Nanobody design against a Sphingomonadaceae chemotaxis protein

The target is a chemotaxis protein from Sphingomonadaceae, or possibly one domain of it: MSELDPLAAPLQAALAAELRDIRGLLERLELVLVGDAHFAANYLHELQAFDLVAQHVDEIARVLDRLSSRMTAHAAIEPVRLGAVQDGLRRALAQAG

The starting binder is a nanobody (VHH): EVQLVESGGGVVQPGGSLRLSCAASGSISTYSVVAWYRQAPGKQRELVALIFRGGAHNSADSVKGRFTISRVNAKDTVYLQMNSLRPEDTALYYCYMSRYLDPPGEEYWGQGTLVTVSS

Computed backbone of the complex, before any changes:
Amino acid sequence: MSELDPLAAPLQAALAAELRDIRGLLERLELVLVGDAHFAANYLHELQAFDLVAQHVDEIARVLDRLSSRMTAHAAIEPVRLGAVQDGLRRALAQAG
Amino acid sequence: EVQLVESGGGVVQPGGSLRLSCAASGSISTYSVVAWYRQAPGKQRELVALIFRGGAHNSADSVKGRFTISRVNAKDTVYLQMNSLRPEDTALYYCYMSRYLDPPGEEYWGQGTLVTVSS
């Protein structure tokens, strides 16, 4: 009876899709700012923050995709490459267990 | 430690083209920004072109429409396509990569490749 809520997988896939929409908005904002030559030349390091946020969003969306494909929670977070994100997720799983 | 090695510099006539390459000793897919800078004799180093991991890119006004930056993560290589070259493009060209990850502030520079535009 470990069969889960039959709506969990479609919900997880839908949440991943919403996150990718958010990623798309961030990409459009980054494109506008990079297209401003003054801003790009003077705020290079600040523009890197968009990439960091996009990486967080992508990592979470990929975890949701793995879960929606019926991976276990521990297996779904194993490929996460951002250490701070992976550590936080591992802590959440440990607390639930 | 990532090392960057530029190549493709040389002597070319005005109006000519060159393609600079920057080969990285490690994976470039984790770098937030990749760029080319140049330094002409007696001048300060200046940004020529940049490209972010997500594909957003730009170039300096002096080279806009003539130079195109690209990155090919599968080859761990960055390119600068230089068309319609002018004598004022003569400079030492440097590859640059940085990321805002842990540890923060990692940036790497190549040794430079010389481009000379003269008749």
């Amino acid at each position: 009876m470990s069969e889960l809520d039959p709506l969990a997988a479609p919900l997880q896939a839908a949440l991943a899709a919403e996150l990718r929409d958010i990623r798309g908005l961030l990409e459009r904002l980054e494109l506008v700012l990079v297209g401003d030559a003054h801003f790009a030349a003077n705020y290079l390091h600040e523009l890197q923050a968009f990439d960091l946020v996009a990486q967080h969003v992508d990592e979470i969306a990929r975890v949701l995709d793995r879960l929606s494909s019926r991976m276990t929670a521990h297996a779904a977070i194993e490929p996460v490459r951002l250490g701070a994100v992976q550590d936080g997720l591992r802590r959440a799983l440990a607390q639930a267990g | 430690e990532v090392q960057l090695v530029e190549s493709g510099g040389g002597v070319v006539q005005p109006g000519g083209s060159l393609r600079l390459s920057c080969a990285a000793s490690g994976s470039i897919s984790t770098y937030s920004v990749v760029a080319w800078y140049r330094q002409a004799p007696g001048k300060q180093r200046e940004l020529v072109a940049l490209i972010f991991r997500g594909g957003a890119h730009n170039s300096a006004d002096s080279v806009k429409g003539r130079f195109t930056i690209s990155r090919v993560n599968a080859k761990d290589t960055v390119y600068l396509q230089m068309n319609s070259l002018r004598p004022e493009d003569t400079a030492l060209y440097y590859c640059y990569m940085s990321r805002y990850l842990d540890p923060p502030g990692e940036e790497y520079w190549g040794q430079g490749t010389l481009v000379t535009v003269s008749s």

The site is a mostly helical surface formed by target residues between Glu30 and Gln55, together with Leu82 and Ala84. Numbering runs sequentially along each chain and follows no antibody scheme. All structures and binding changes here are computed predictions, not measurements. Each variant is built on the best design so far, called the template, and compared with it.

What does Ser29Asp/Ala56Val do to the starting nanobody?

The predicted effect is negative, and neither change is kept. The variant adds a negative charge to CDR1 and a branched side chain to CDR2. The model cannot place either design reliably on the target, so contacts offer no explanation.

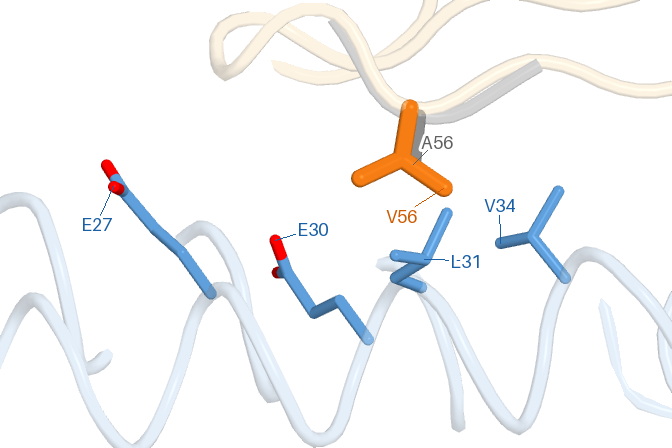
Ala56Val near target Glu27, Glu30, Leu31 and Val34, with the old side chain gray, the new one orange and target residues blue. In every panel, a dashed line is a polar contact in that particular model; a bond that most other predictions lack is treated as absent in the text.

How does Arg99Thr/Tyr100Ile fare in CDR3?

Predicted binding is about the same, so the template stays. A positive charge and an aromatic ring give way to smaller, branched side chains, but the nanobody's position on the target remains uncertain.

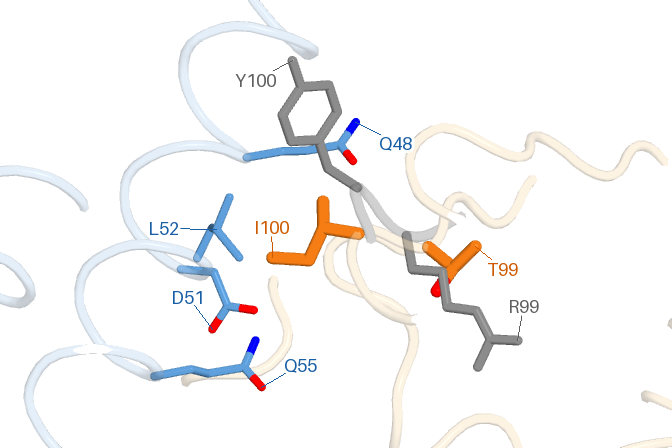
Arg99Thr/Tyr100Ile with target Gln48, Asp51, Leu52 and Gln55.

What if the pair is Ser98Gly/Tyr100Ile?

The predicted effect is again neutral, and the pair is set aside. This variant does have a modelled placement: binder Ile100 rests against target His45, Gln48 and Leu52, while Gly98 just grazes Gln48. An aliphatic side chain appears to fit this patch, though the pair brings no overall gain.

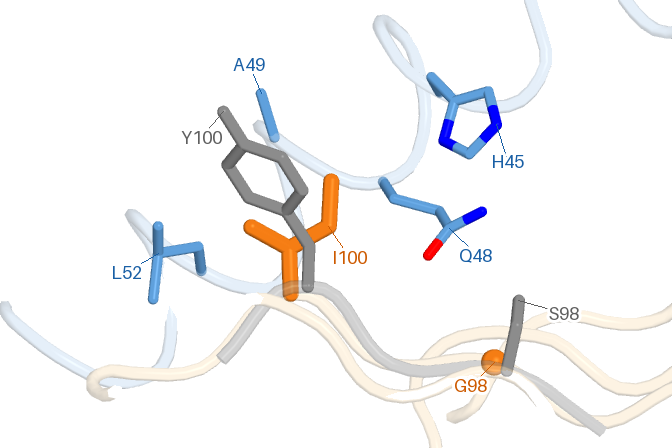
Ser98Gly/Tyr100Ile beside target His45, Gln48, Ala49 and Leu52.

What comes of Arg53Lys/Tyr100Val?

This variant is expected to be a weaker binder and is dropped. It preserves a positive charge in CDR2 and shrinks a side chain in CDR3. With no dependable placement before or after, the loss cannot be traced to a contact or to either change.

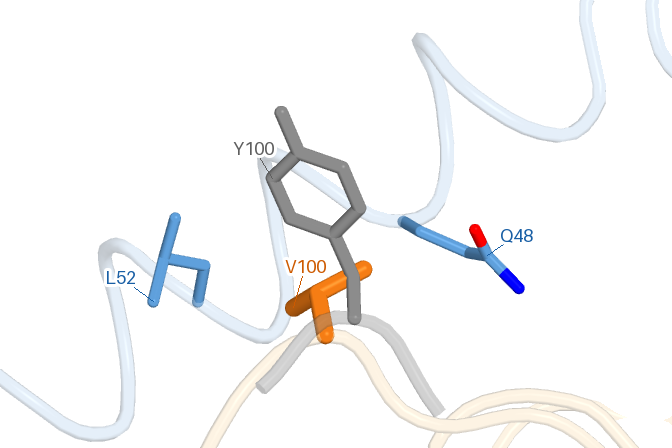
Tyr100Val with target Gln48 and Leu52.

How does CDR3 respond to Leu101Tyr/Gly105Tyr?

The predicted effect is positive, and the variant becomes the template. The previously unsettled nanobody now has a defined position, in which its Tyr105 lies against target His45 and hydrogen bonds to Gln48. Binder Tyr101 finds no consistent partner. The ring and hydroxyl at 105, both absent from glycine, offer a plausible explanation, but the gain belongs to the pair.

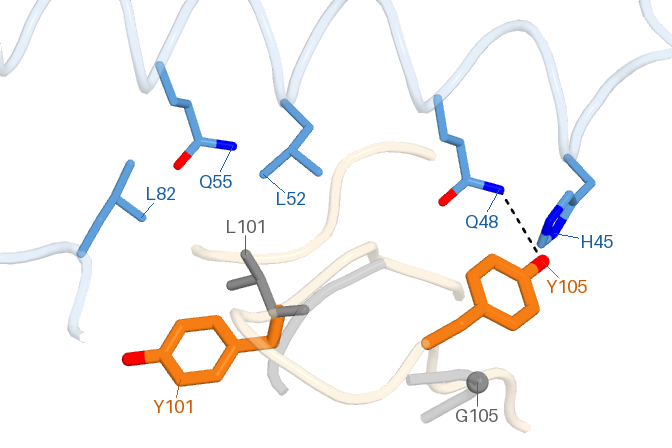
Leu101Tyr/Gly105Tyr with target His45, Gln48, Leu52, Gln55 and Leu82.

What happens with Ala56Leu/Tyr96Phe?

By the model, the variant is less likely to bind, and the template stands. In the template, CDR2 Ala56 nestles against target Leu31 and Val34, and CDR3 Tyr96 meets target Leu44. After the changes, the placement becomes uncertain. Leucine may crowd the helix, or the lost tyrosine hydroxyl may matter.

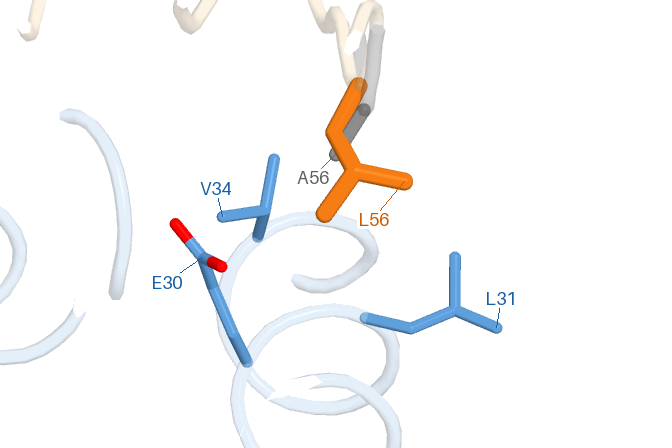
Ala56Leu beside target Glu30, Leu31 and Val34.

What does Arg53Lys do on its own?

Predicted binding is essentially unchanged, and arginine stays. Binder Arg53 forms a salt bridge with target Asp51 and leans on Asp51 and Gln55. Lysine keeps only the salt bridge, and binder Asp102 also loses touch with target Ala84. This suggests that the charge pairing matters more than the packing around it.

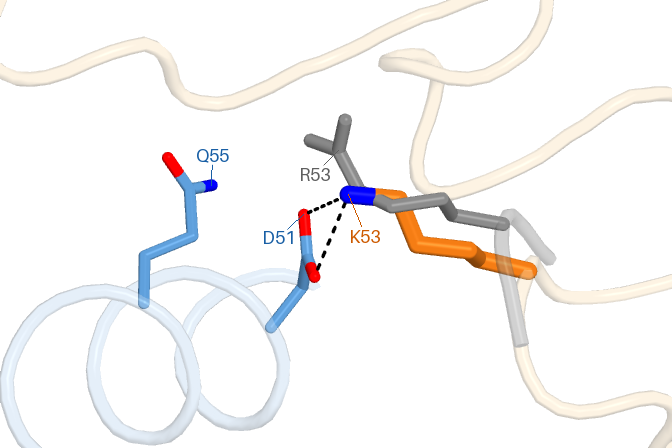
Arg53Lys with target Asp51 and Gln55.

How does Ala56Leu/Tyr105Thr compare with the template?

It is expected to be a much weaker binder and is discarded. The template's contacts, from binder Ala56 to target Leu31 and Val34 and from binder Tyr105 to target His45 and Gln48, give way to an uncertain placement. Threonine probably cannot match tyrosine's reach. The drop exceeds that of Ala56Leu/Tyr96Phe, which hints that Tyr105 matters, although neither variant isolates a change.

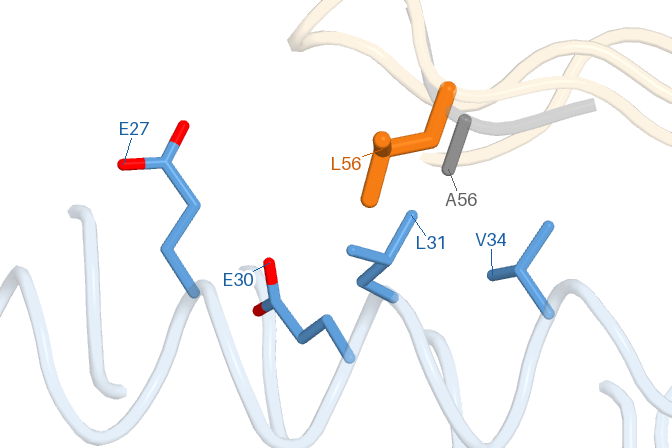
Ala56Leu near target Glu27, Glu30, Leu31 and Val34.

What follows from Ser98Asn?

The predicted effect is negative, so the change is left behind. Binder Ser98 hydrogen bonds to target Gln48, whereas with asparagine the model no longer settles on a binding position. Asparagine can also form hydrogen bonds, so its larger size or different geometry is the likelier problem.

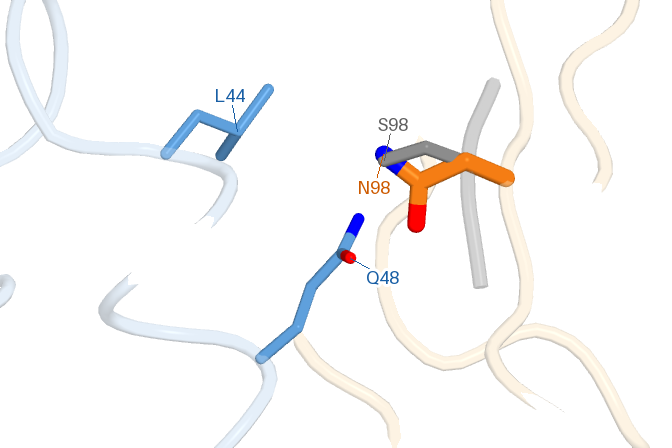
Ser98Asn with target Leu44 and Gln48.

And what about Ser98Gly/Tyr100Val?

This variant is more likely to bind, by the model, and becomes the template. Binder Gly98 gives up serine's hydrogen bond and only brushes target Gln48. At binder position 100, tyrosine's contacts with target Ala49 and Leu52 become valine's with Gln48 and Leu52, and binder Tyr101 now reaches target Leu82.

Smaller residues may let CDR3 settle more comfortably against the helix. Each change has appeared earlier in a pair that brought no gain, so the benefit seems to depend on their combination or on the surrounding sequence.

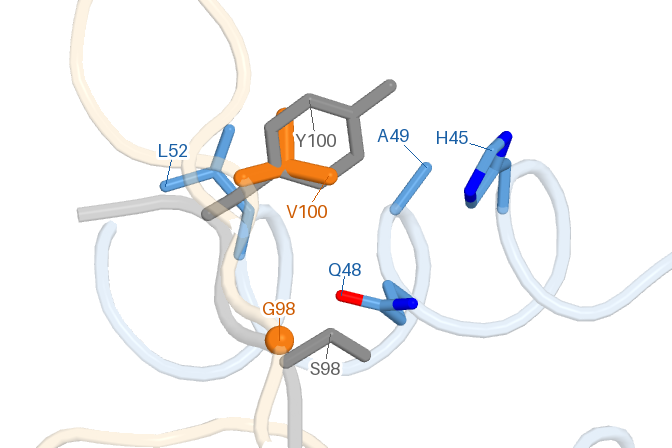
Ser98Gly/Tyr100Val beside target His45, Gln48, Ala49 and Leu52.

What is the effect of Gly54Ser in CDR2?

The variant is expected to be a much stronger binder and takes over as the template. Binder Gly54 has no lasting contact with the target, while serine hydrogen bonds to target Glu30. Binder Ala56 also gains contact with Glu30, as binder Phe52 loses its contacts with Glu30 and Leu44. A small hydroxyl group suits a carboxylate partner, and the new bond probably anchors this turn of the loop.

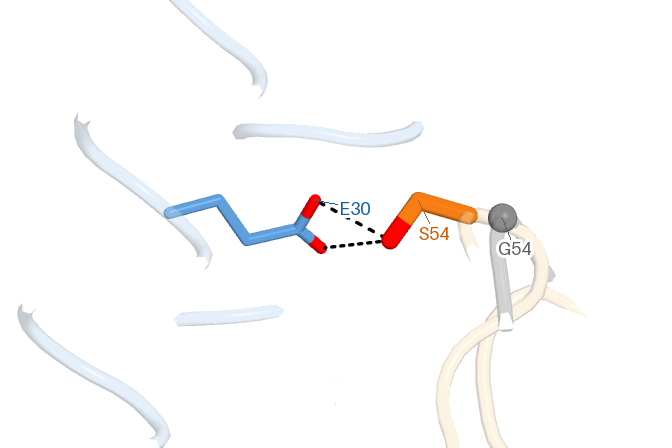
Gly54Ser with target Glu30.

How does the interface take Phe52Met?

The predicted effect is neutral, and phenylalanine is retained. Its ring in CDR2 touches target Val34, Leu47 and Gln48; methionine keeps the first two and trades Gln48 for Glu30. Binder Arg53 gains contact with target Gln55 and binder Tyr96 a hydrogen bond to Gln48, while binder Ala56 and Asn58 part from target Glu30 and Ala37, respectively. Either hydrophobic side chain seems able to cover this patch.

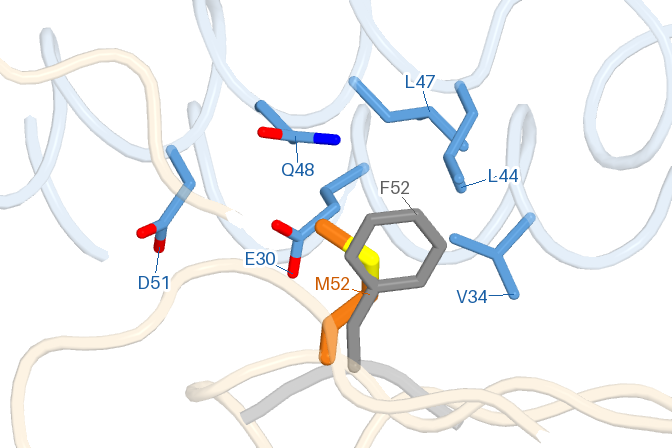
Phe52Met among target Glu30, Val34, Leu44, Leu47, Gln48 and Asp51.

What does Asn58Ile do at the edge of CDR2?

The model makes it less likely to bind, and it is not kept. Binder Asn58 hydrogen bonds to the backbone of target Val34 and Gly35 and sits against Val34 and Ala37. Isoleucine touches the whole stretch from Val34 to Ala37, but its side chain cannot form those bonds. Binder Leu50 also loses target Ala40, while binder Phe52 regains Glu30 and Leu44. The added packing apparently cannot replace a polar link to the backbone.

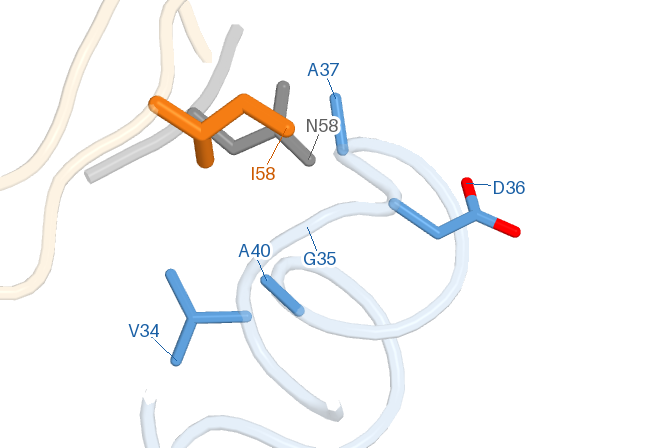
Asn58Ile with target Val34, Gly35, Asp36, Ala37 and Ala40.

Where does Ala56His lead?

The predicted effect is negative, and alanine stays. Histidine keeps alanine's contacts with target Glu30, Leu31 and Val34, reaches Glu27, and hydrogen bonds to Glu30 and the Leu31 backbone. Binder Phe52 and Tyr96 gain contacts too, so the contacts do not explain the loss. Fitting a larger residue here may carry a cost, which would agree with the earlier variants containing valine or leucine at 56.

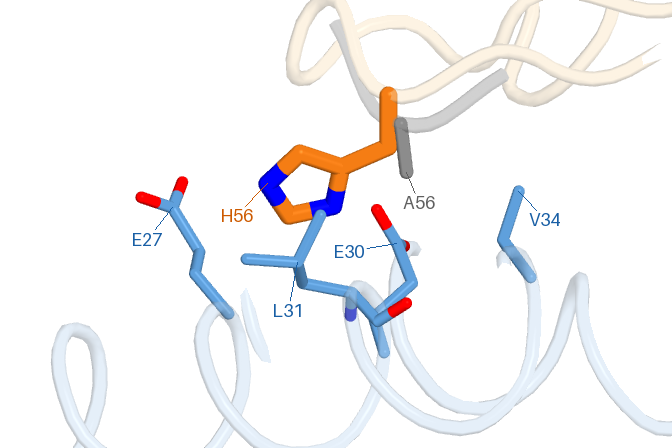
Ala56His beside target Glu27, Glu30, Leu31 and Val34.

How does Leu50Tyr/Gly98Arg turn out?

A weaker binder is expected, so the template is unchanged. In CDR2, Tyr50 keeps leucine's contacts with target Ala40 and Leu44, and adds packing and a backbone hydrogen bond at Val34. In CDR3, where glycine only skims target Gln48, Arg98 presses on His45 and Gln48 and hydrogen bonds to the latter.

However, binder Ala56, Asn58 and Tyr96 lose their respective contacts with target Leu31, Ala37 and Leu44. One or both bulky replacements may be pushing their neighbours out of place.

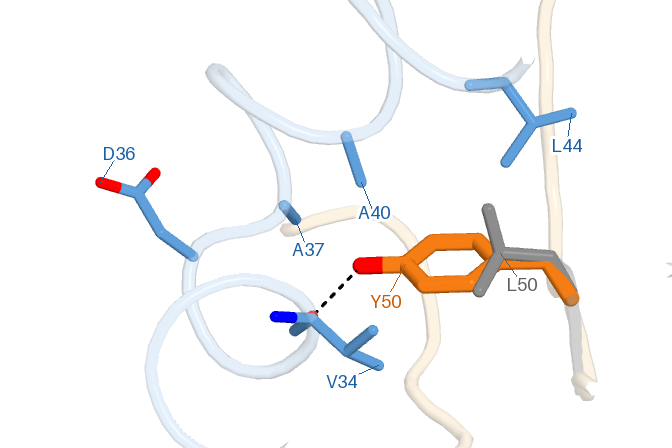
Leu50Tyr with target Val34, Asp36, Ala37, Ala40 and Leu44.

What does Arg99Phe mean for binding?

Binding is less likely, by the model, and arginine remains. Both side chains make only glancing contact with target Gln48, though binder Ala56 loses its contact with target Glu30. The local contacts explain little; arginine may instead help through its charge or its effect on the shape of CDR3.

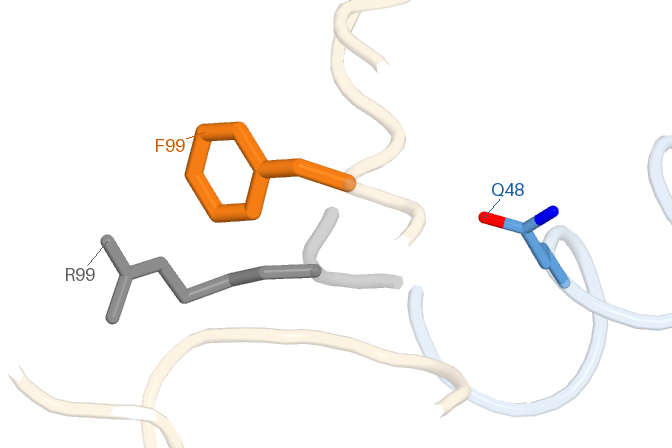
Arg99Phe near target Gln48.

How does Asn58Ser fare?

Predicted binding holds about level, and the template keeps asparagine. Serine retains the hydrogen bond to the backbone of target Val34, loses the one to Gly35, and rests against Gly35 and Ala37. Binder Phe52 gains target Leu44, while binder Leu50 loses Ala40. Set beside isoleucine, serine suggests that bonding to the backbone matters more here than bulk.

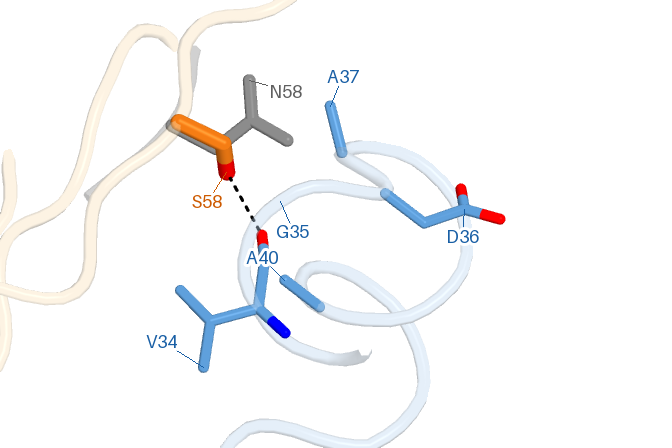
Asn58Ser with target Val34, Gly35, Asp36, Ala37 and Ala40.

Which design comes out best overall?

It carries Gly54Ser/Ser98Gly/Tyr100Val/Leu101Tyr/Gly105Tyr and is expected to be a much stronger binder than the starting nanobody, with moderate confidence in the modelled interface. Its sequence is: EVQLVESGGGVVQPGGSLRLSCAASGSISTYSVVAWYRQAPGKQRELVALIFRSGAHNSADSVKGRFTISRVNAKDTVYLQMNSLRPEDTALYYCYMGRVYDPPYEEYWGQGTLVTVSS

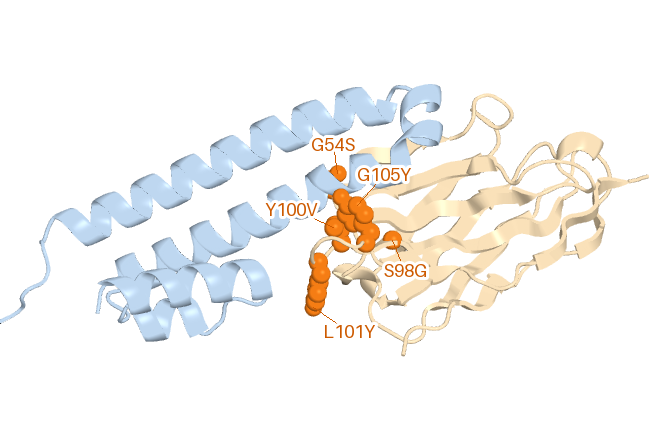
The whole final complex, with the target pale blue, the binder pale orange and side chains that differ from the start as orange spheres.

What does this target want from a binder?

The predictions favor a hydrophobic centre bordered by specific polar contacts. Binder Val33, Leu50 and Tyr96 gather around target Leu44, and the binder's framework Leu47 meets target Ala41. Phenylalanine or methionine at binder position 52 covers target Val34 and Leu47.

Around that centre, they favor serine at 54 to bond with target Glu30, the clearest gain from a single change. They also favor asparagine or serine at 58 to bond with the target backbone at Val34. Either arginine or lysine at 53 pairs with target Asp51, which also takes a hydrogen bond from binder Ser32.

In CDR3, the favored combination is glycine at 98 with valine at 100, alongside Arg99 and the tyrosines at 101 and 105. Binder Val100 fits against target Gln48 and Leu52 and makes a backbone hydrogen bond to Gln55, while binder Tyr105 lies on target His45.

The predictions argue against enlarging binder positions 56 and 98, putting isoleucine at 58 or putting phenylalanine at 99. Several bulkier variants add local contacts yet are expected to bind more weakly, so a small, well-placed side chain is often the better choice on this surface.